The target is the DUF2505 domain-containing protein from Mycobacteriaceae.

Target sequence: MARSFDMVAEYLGSVAQVHQAFCSKDYWLDRLAEGRADVSTLDSFAEDGQGGTDITTTQTMRAAGLPGVVTQFHLGDLSLVREEHWGPLTDGRAVGTVRSRVPGAPATITGSGVLTPTAGGARLEFSALVEVRIPLVGGKLEAMLGQQLRYLIELEQKFTTDWIAARW

Starting nanobody, numbered sequentially along the chain: QVQLQESGGGLVQPGGSLRLSCAASGFTYSPQAEYWVRQAPEKGLEWVSTIFLGDGNTYYKDSVKGRFTVSRDNAKNTLYLQMNSLKPEDAAQYYCAAIVLYQLIMKFYRGQGTQVTVSS

Backbone model:
Amino acid sequence: MARSFDMVAEYLGSVAQVHQAFCSKDYWLDRLAEGRADVSTLDSFAEDGQGGTDITTTQTMRAAGLPGVVTQFHLGDLSLVREEHWGPLTDGRAVGTVRSRVPGAPATITGSGVLTPTAGGARLEFSALVEVRIPLVGGKLEAMLGQQLRYLIELEQKFTTDWIAARW
Amino acid sequence: QVQLQESGGGLVQPGGSLRLSCAASGFTYSPQAEYWVRQAPEKGLEWVSTIFLGDGNTYYKDSVKGRFTVSRDNAKNTLYLQMNSLKPEDAAQYYCAAIVLYQLIMKFYRGQGTQVTVSS
């Protein structure tokens, strides 16, 4: 059963500045370097030919070693794969989409957002659909993932604002 | 290193009882949920029961409700499954397992299992 979440992020940078950051390879490299995963990679970064950008990243938490060991579900290192697209800046607005998954796990997150101007900068209105395909307990796990997503969006908002400011 | 070690399996007659234990160690991040799965010969893994560590809520597969009870001793970091009124269809290798959520990453862990045999 999928569960829907709505979130808002506010940035002190303009829509153009935020969009430029999301469409910058250096932004994604810097953002991955700030993460707490054991391994982080920018798998692809490509302009879409229409003023937008496709981004794929993978963040990996290495499994603990197995000497003497407890059998696992053959889940070696666990990776979060995130596919993100940002469309062109049009009439002061931009649209983005994201899909996140953990390969081999029954969980996906898909989302979309619109970046619009505000008096103080920019606002991202983001909607996410979280699905955990585990009978009976999937709904509770979806709620827990949604809480983590809200927290991570707040961290990303702060990182993005700081990143833009440092480039003045 | 994460370790999950099951114990308490064995041979029991129909209608009998067993209590399975799962000792956990080595977690860097505490699990959000721990659960039991089982596998009968030539069958896939079947979910049996889950306990959420934050609020203690428990969940059961319908076919075991009222007969099985999952519980946890937080001081001993040990998960239990009390199995009453055992039936031949409950015979399986039972595995304890854990789910860790960290920054949107779901990590799954499973032990090596303990055998439950039900025969007259």

Every structure and outcome here is a model's prediction rather than an experimental measurement.

## Trial 1: Asp55→Glu

Asp55→Glu, in the binder's CDR2, scores below its parent, the starting design. Asp55 forms a salt bridge with target Lys140, whereas the variant cannot be placed reliably. Glutamate keeps the charge, so its extra methylene may spoil the geometry of that pairing.

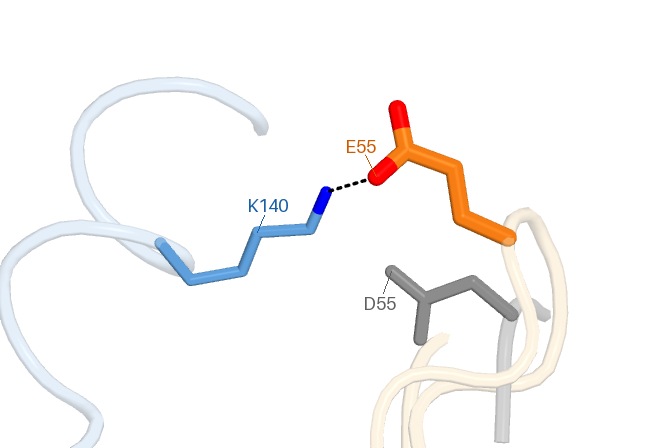
Asp55→Glu beside target Lys140, with the old side chain gray, the new one orange and the target blue. Throughout, dashed lines are the polar contacts of just the one model drawn; the description keeps to bonds found in a majority of the models.

## Trial 2: Met106→Leu

In CDR3, Met106→Leu underperforms in silico. The methionine rests against target Val132, and the leucine variant has no dependable pose. Both are hydrophobic, which suggests that a flexible, unbranched chain fits here better than a shorter, forked one.

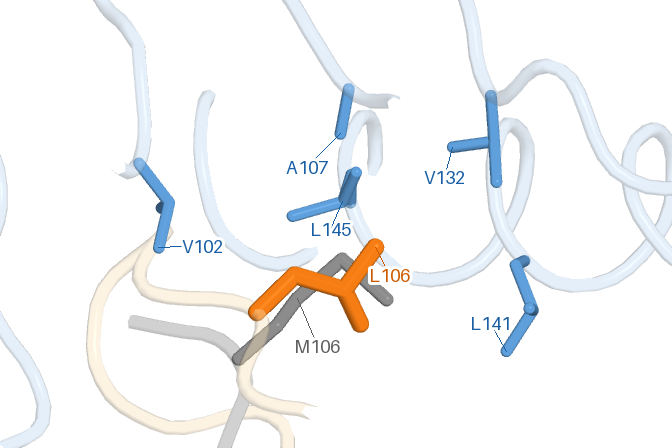
Met106→Leu among target Val102, Ala107, Val132, Leu141 and Leu145.

## Trial 3: Leu101→Ser

The CDR3 change Leu101→Ser is computed to be unfavorable. Leu101 lies against Met144 and Leu145 on a target helix. The variant's placement is uncertain, but a small, polar serine would probably leave this greasy surface poorly covered.

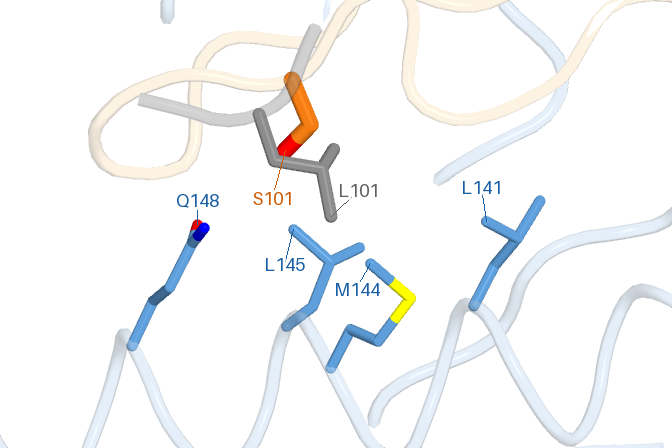
Leu101→Ser with target Leu141, Met144, Leu145 and Gln148.

## Trial 4: Phe52→Asp

With Phe52→Asp in CDR2, the design is inferior by the score. The parent's ring covers target Val137, Lys140, Leu141 and Met144. Aspartate could in principle pair with the lysine, but no trustworthy pose emerges, and losing the hydrophobic cover is the likely cost.

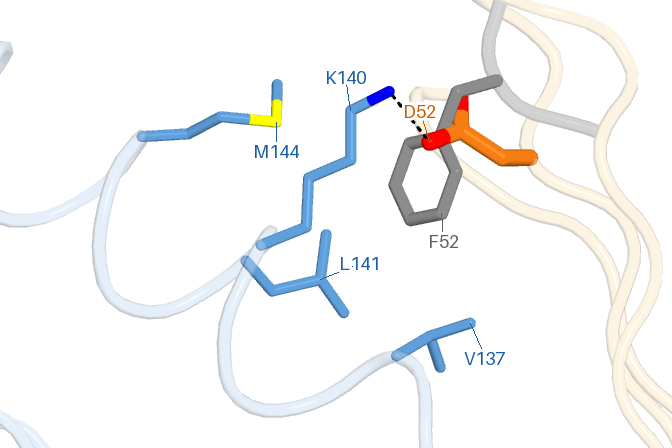
Phe52→Asp with target Val137, Lys140, Leu141 and Met144.

## Trial 5: Phe108→His

Phe108→His, in CDR3, scores below the parent. The phenyl ring meets Pro106 in a target loop, while the variant's contacts are unresolved. Histidine keeps a ring but is more polar, which may suit the nonpolar proline less well.

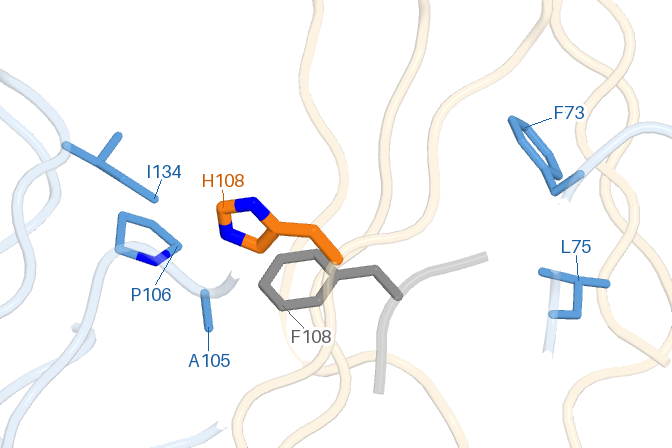
Phe108→His near target Phe73, Pro106 and Ile134.

## Trial 6: Phe52→Asn

Back in CDR2, Phe52→Asn underperforms the parent in silico. No reliable arrangement replaces the ring's contacts with target Val137, Lys140, Leu141 and Met144. Since neutral asparagine suffers as well as aspartate, the missing nonpolar surface seems a better explanation than charge alone.

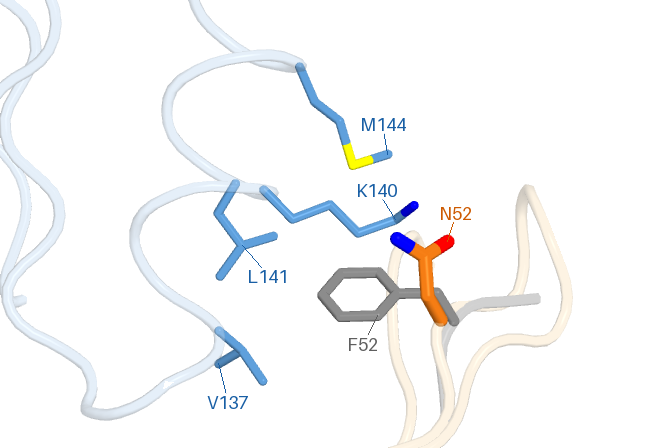
Phe52→Asn laid onto the parent's pose, by target Val137, Lys140, Leu141 and Met144.

## Trial 7: Lys107→Met

Lys107→Met, in CDR3, outperforms the parent in silico and is carried forward. The lysine touches target Leu78 and hydrogen-bonds to the backbone of target Arg62. Methionine gives up the bond but keeps the leucine contact, and binder Ile105 now reaches target Val102. Plausibly, removing a charge from beside hydrophobic residues is worth more than the hydrogen bond.

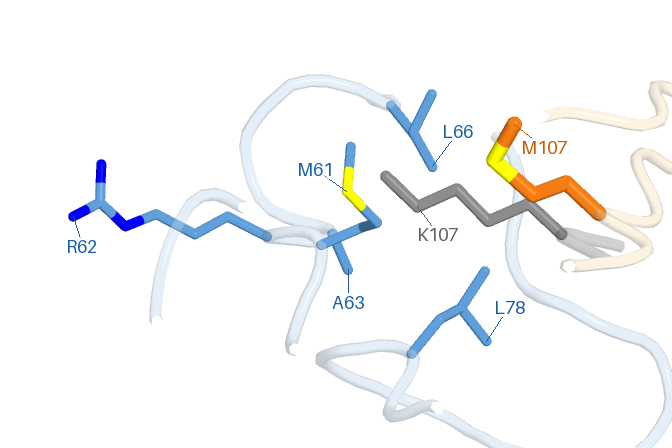
Lys107→Met with target Met61, Arg62, Leu66 and Leu78.

## Trial 8: Ile99→Lys

The CDR3 change Ile99→Lys scores far below the new parent. Ile99 leans on target Leu141, and the variant cannot be positioned with confidence. Lysine would probably bring a charge into a nonpolar spot, where shedding its surrounding water is costly.

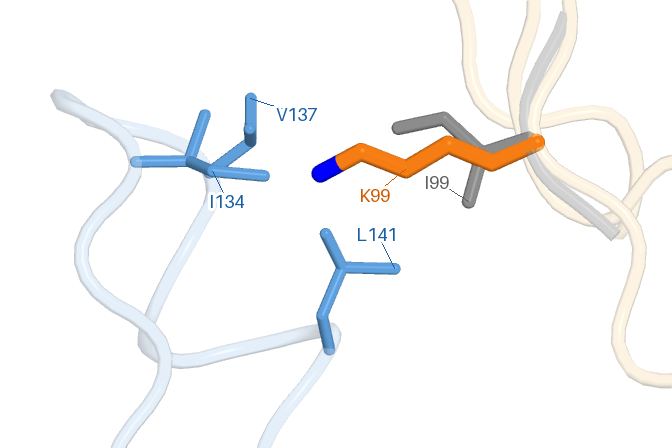
Ile99→Lys overlaid on the parent's pose, near target Ile134, Val137 and Leu141.

## Trial 9: Gln32→Asp

In CDR1, Gln32→Asp is computed to be favorable and joins Met107 in the parent. Both the old amide and the shorter, acidic side chain touch target Met144, while binder Leu101 loses its contact with target Leu145. These contacts do not explain the gain.

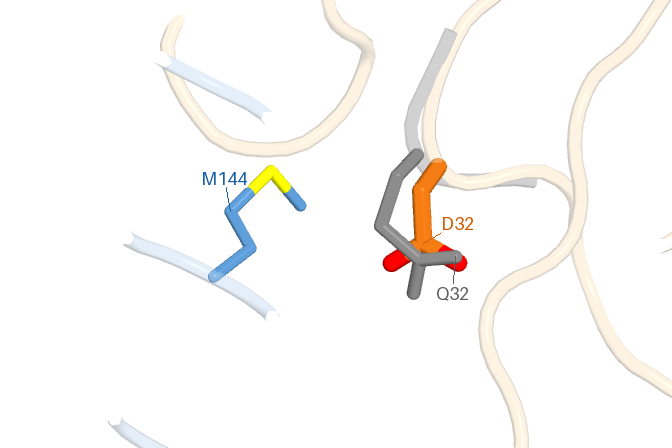
Gln32→Asp beside target Met144.

## Trial 10: Leu104→Ile

Leu104→Ile, in CDR3, is far inferior by the score. Leucine sits among target Ile109, Gln148, Leu149 and Leu152, with a backbone hydrogen bond to that glutamine. Isoleucine keeps most of this but trades target Leu149 for Leu80. Binder Trp47 also loses target Ile134, and binder Ile105 loses target Leu78. Branching closer to the backbone may shift the loop enough to disturb packing elsewhere.

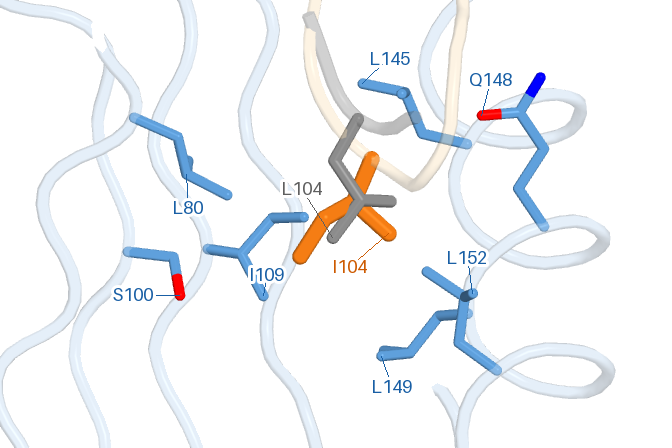
Leu104→Ile among target Leu80, Ile109, Gln148, Leu149 and Leu152.

## Trial 11: Phe108→Met

Phe108→Met, in CDR3, scores about level with the parent and is not kept. In this parent the ring touches target Thr71, Phe73, Pro106 and Ile134, of which methionine retains Phe73 and Pro106. Binder Gln1 gains contact with target Ala64 and a hydrogen bond to the backbone of target Gly65, and target Leu145 switches from binder Met106 to Leu101. A flexible hydrophobe seems an adequate substitute, perhaps helped by those adjustments.

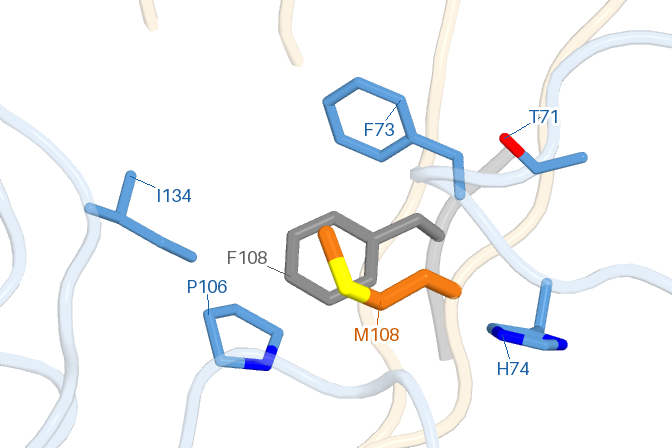
Phe108→Met with target Thr71, Phe73, Pro106 and Ile134.

## Trial 12: Phe52→Asp

Repeated on the parent carrying Asp32 and Met107, Phe52→Asp underperforms heavily in silico. The CDR2 ring still covers target Val137, Lys140, Leu141 and Met144 in that parent, and the variant again lacks a credible pose. The retained changes apparently do not make this packing dispensable.

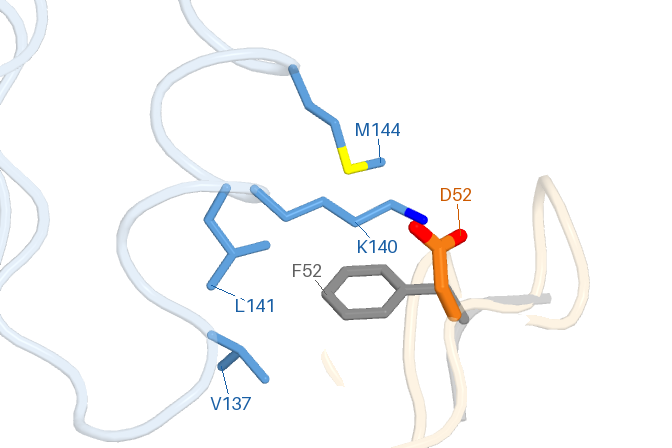
Phe52→Asp superimposed on the parent's pose, with target Val137, Lys140, Leu141 and Met144.

## Trial 13: Phe52→Trp

Phe52→Trp, at the same binder position, is computed to be strongly unfavorable. Where phenylalanine spans the target patch around Val137 and Leu141, tryptophan leaves the complex poorly defined. Its larger double ring may not fit, so size appears to matter alongside hydrophobicity.

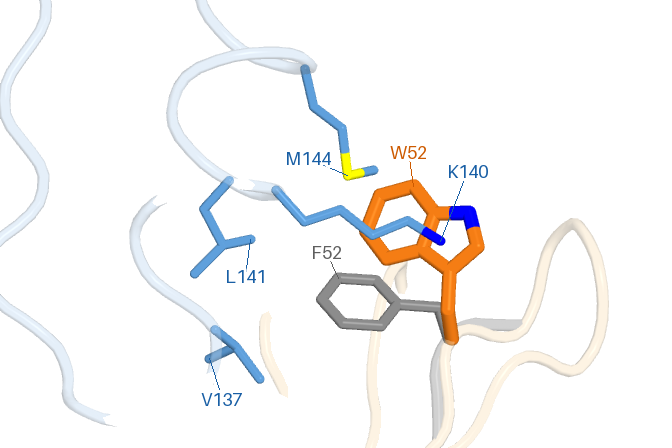
Phe52→Trp laid onto the parent's pose, by target Val137, Lys140, Leu141 and Met144.

## Trial 14: Leu101→Phe

In CDR3, Leu101→Phe scores far below the parent. The leucine here touches target Met144, and its backbone hydrogen-bonds to target Gln148. The variant's geometry is uncertain, but a rigid ring could crowd the helix and pull the loop out of line.

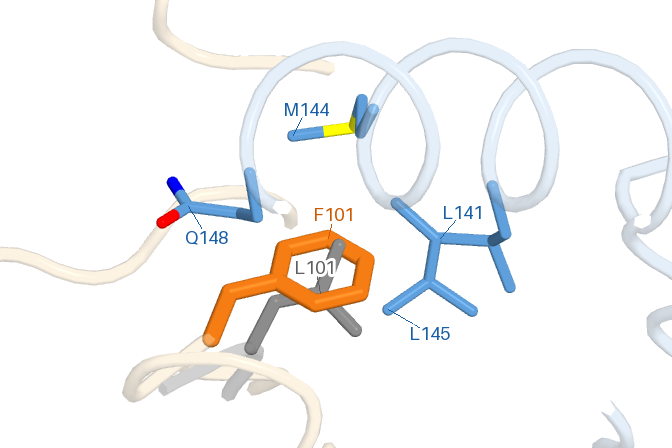
Leu101→Phe with target Leu141, Met144, Leu145 and Gln148.

## Trial 15: Leu101→Tyr

The binder with Leu101→Tyr is far inferior by the score. Its pose is too doubtful to show whether the contacts with target Met144 and Gln148 survive. As with phenylalanine, aromatic bulk is the likely problem, and the hydroxyl offers no evident rescue.

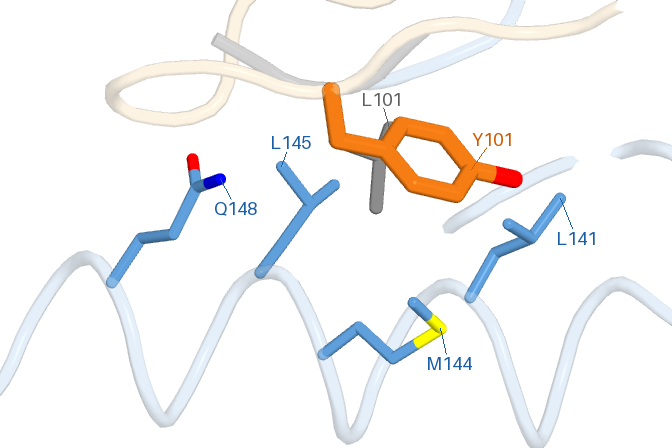
Leu101→Tyr overlaid on the parent's pose, near target Leu141, Met144, Leu145 and Gln148.

## Trial 16: Thr50→Val

Thr50→Val, in CDR2, scores above the parent and is retained. Both side chains touch target Val137, but valine replaces a hydroxyl with a methyl at nearly the same size, probably a better match for that nonpolar partner. The gain comes even though binder Trp47 loses target Val137 and binder Tyr59 loses target Lys140.

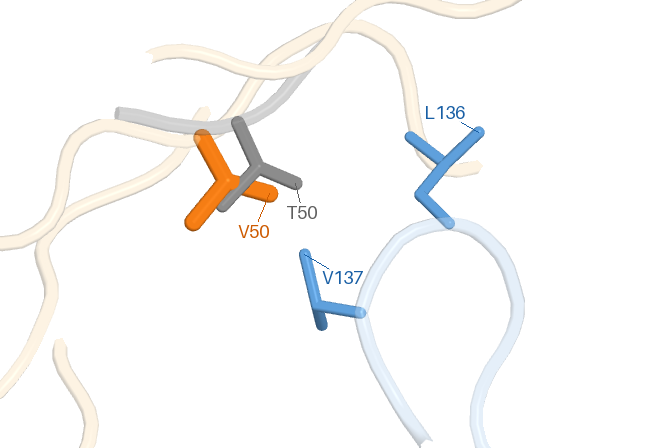
Thr50→Val beside target Leu136 and Val137.

## Trial 17: Leu101→Arg

Leu101→Arg, in CDR3, greatly underperforms the updated parent in silico. Leucine contacts target Leu141 and Met144 and bonds through its backbone to target Gln148. Of these, arginine keeps only Met144, adding a hydrogen bond to that residue's backbone. Binder Tyr59 regains target Lys140, but binder Leu104 loses its own backbone bond to target Gln148. The long, charged chain seems to unseat the loop from the helix.

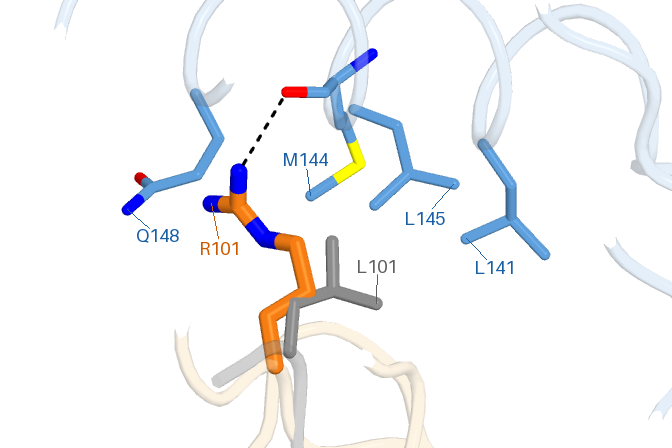
Leu101→Arg with target Leu141, Met144, Leu145 and Gln148.

## Trial 18: Phe108→Gln

The CDR3 change Phe108→Gln is computed to be highly unfavorable. Phenylalanine reaches target Thr71, Phe73 and Ile134, and glutamine only Phe73. Binder Trp47, Tyr59 and Leu101 pick up target Val137, Lys140 and Leu145 respectively, without making up the loss. Because similarly sized methionine is tolerated and histidine is not, polarity is the probable cause.

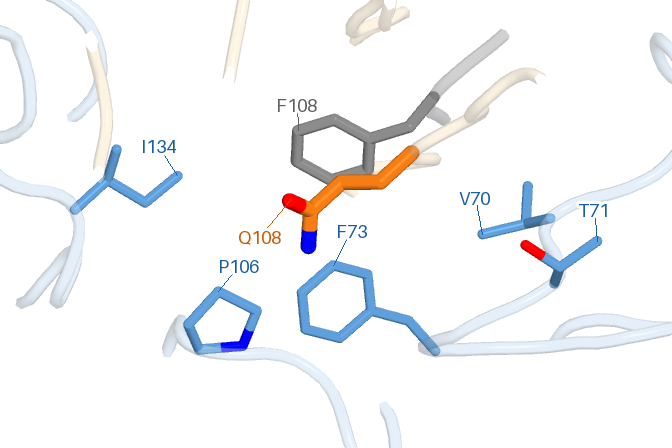
Phe108→Gln near target Thr71, Phe73, Pro106 and Ile134.

## The resulting design

The best design combines Gln32→Asp, Thr50→Val and Lys107→Met. It scores far above the start, and its interface is predicted with moderate confidence.

Final sequence: QVQLQESGGGLVQPGGSLRLSCAASGFTYSPDAEYWVRQAPEKGLEWVSVIFLGDGNTYYKDSVKGRFTVSRDNAKNTLYLQMNSLKPEDAAQYYCAAIVLYQLIMMFYRGQGTQVTVSS

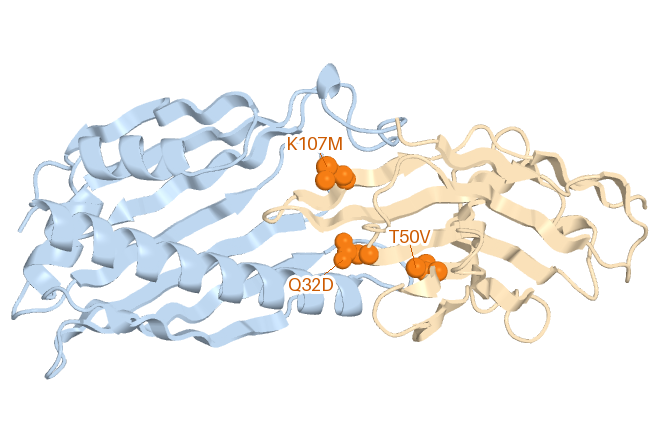
The whole final complex, with the target pale blue, the binder pale orange and side chains that differ from the start as orange spheres.

## What the predictions favor

The predictions favor closely fitted hydrophobic side chains. Binder Phe52, Ile99 and Leu101 cover the target helix around Leu141 and Met144, and binder Leu104 sits against target Ile109, Leu149 and Leu152. Elsewhere on the binder, they favor valine at 50, methionine at 106 and 107, and phenylalanine or methionine at 108.

The polar links to preserve are the backbone hydrogen bonds from binder Leu101 and Leu104 to target Gln148, and the salt bridge from binder Asp55 to target Lys140. Aspartate is also preferred at binder position 32, for unclear reasons.

For predicted binding, avoid polar or charged residues at binder positions 52, 99, 101 and 108, a larger ring at 52, and aromatics at 101. Treat conservative swaps with care too: Asp55→Glu, Met106→Leu and especially Leu104→Ile keep the chemistry yet score below their parents, which suggests that this target is sensitive to side-chain shape.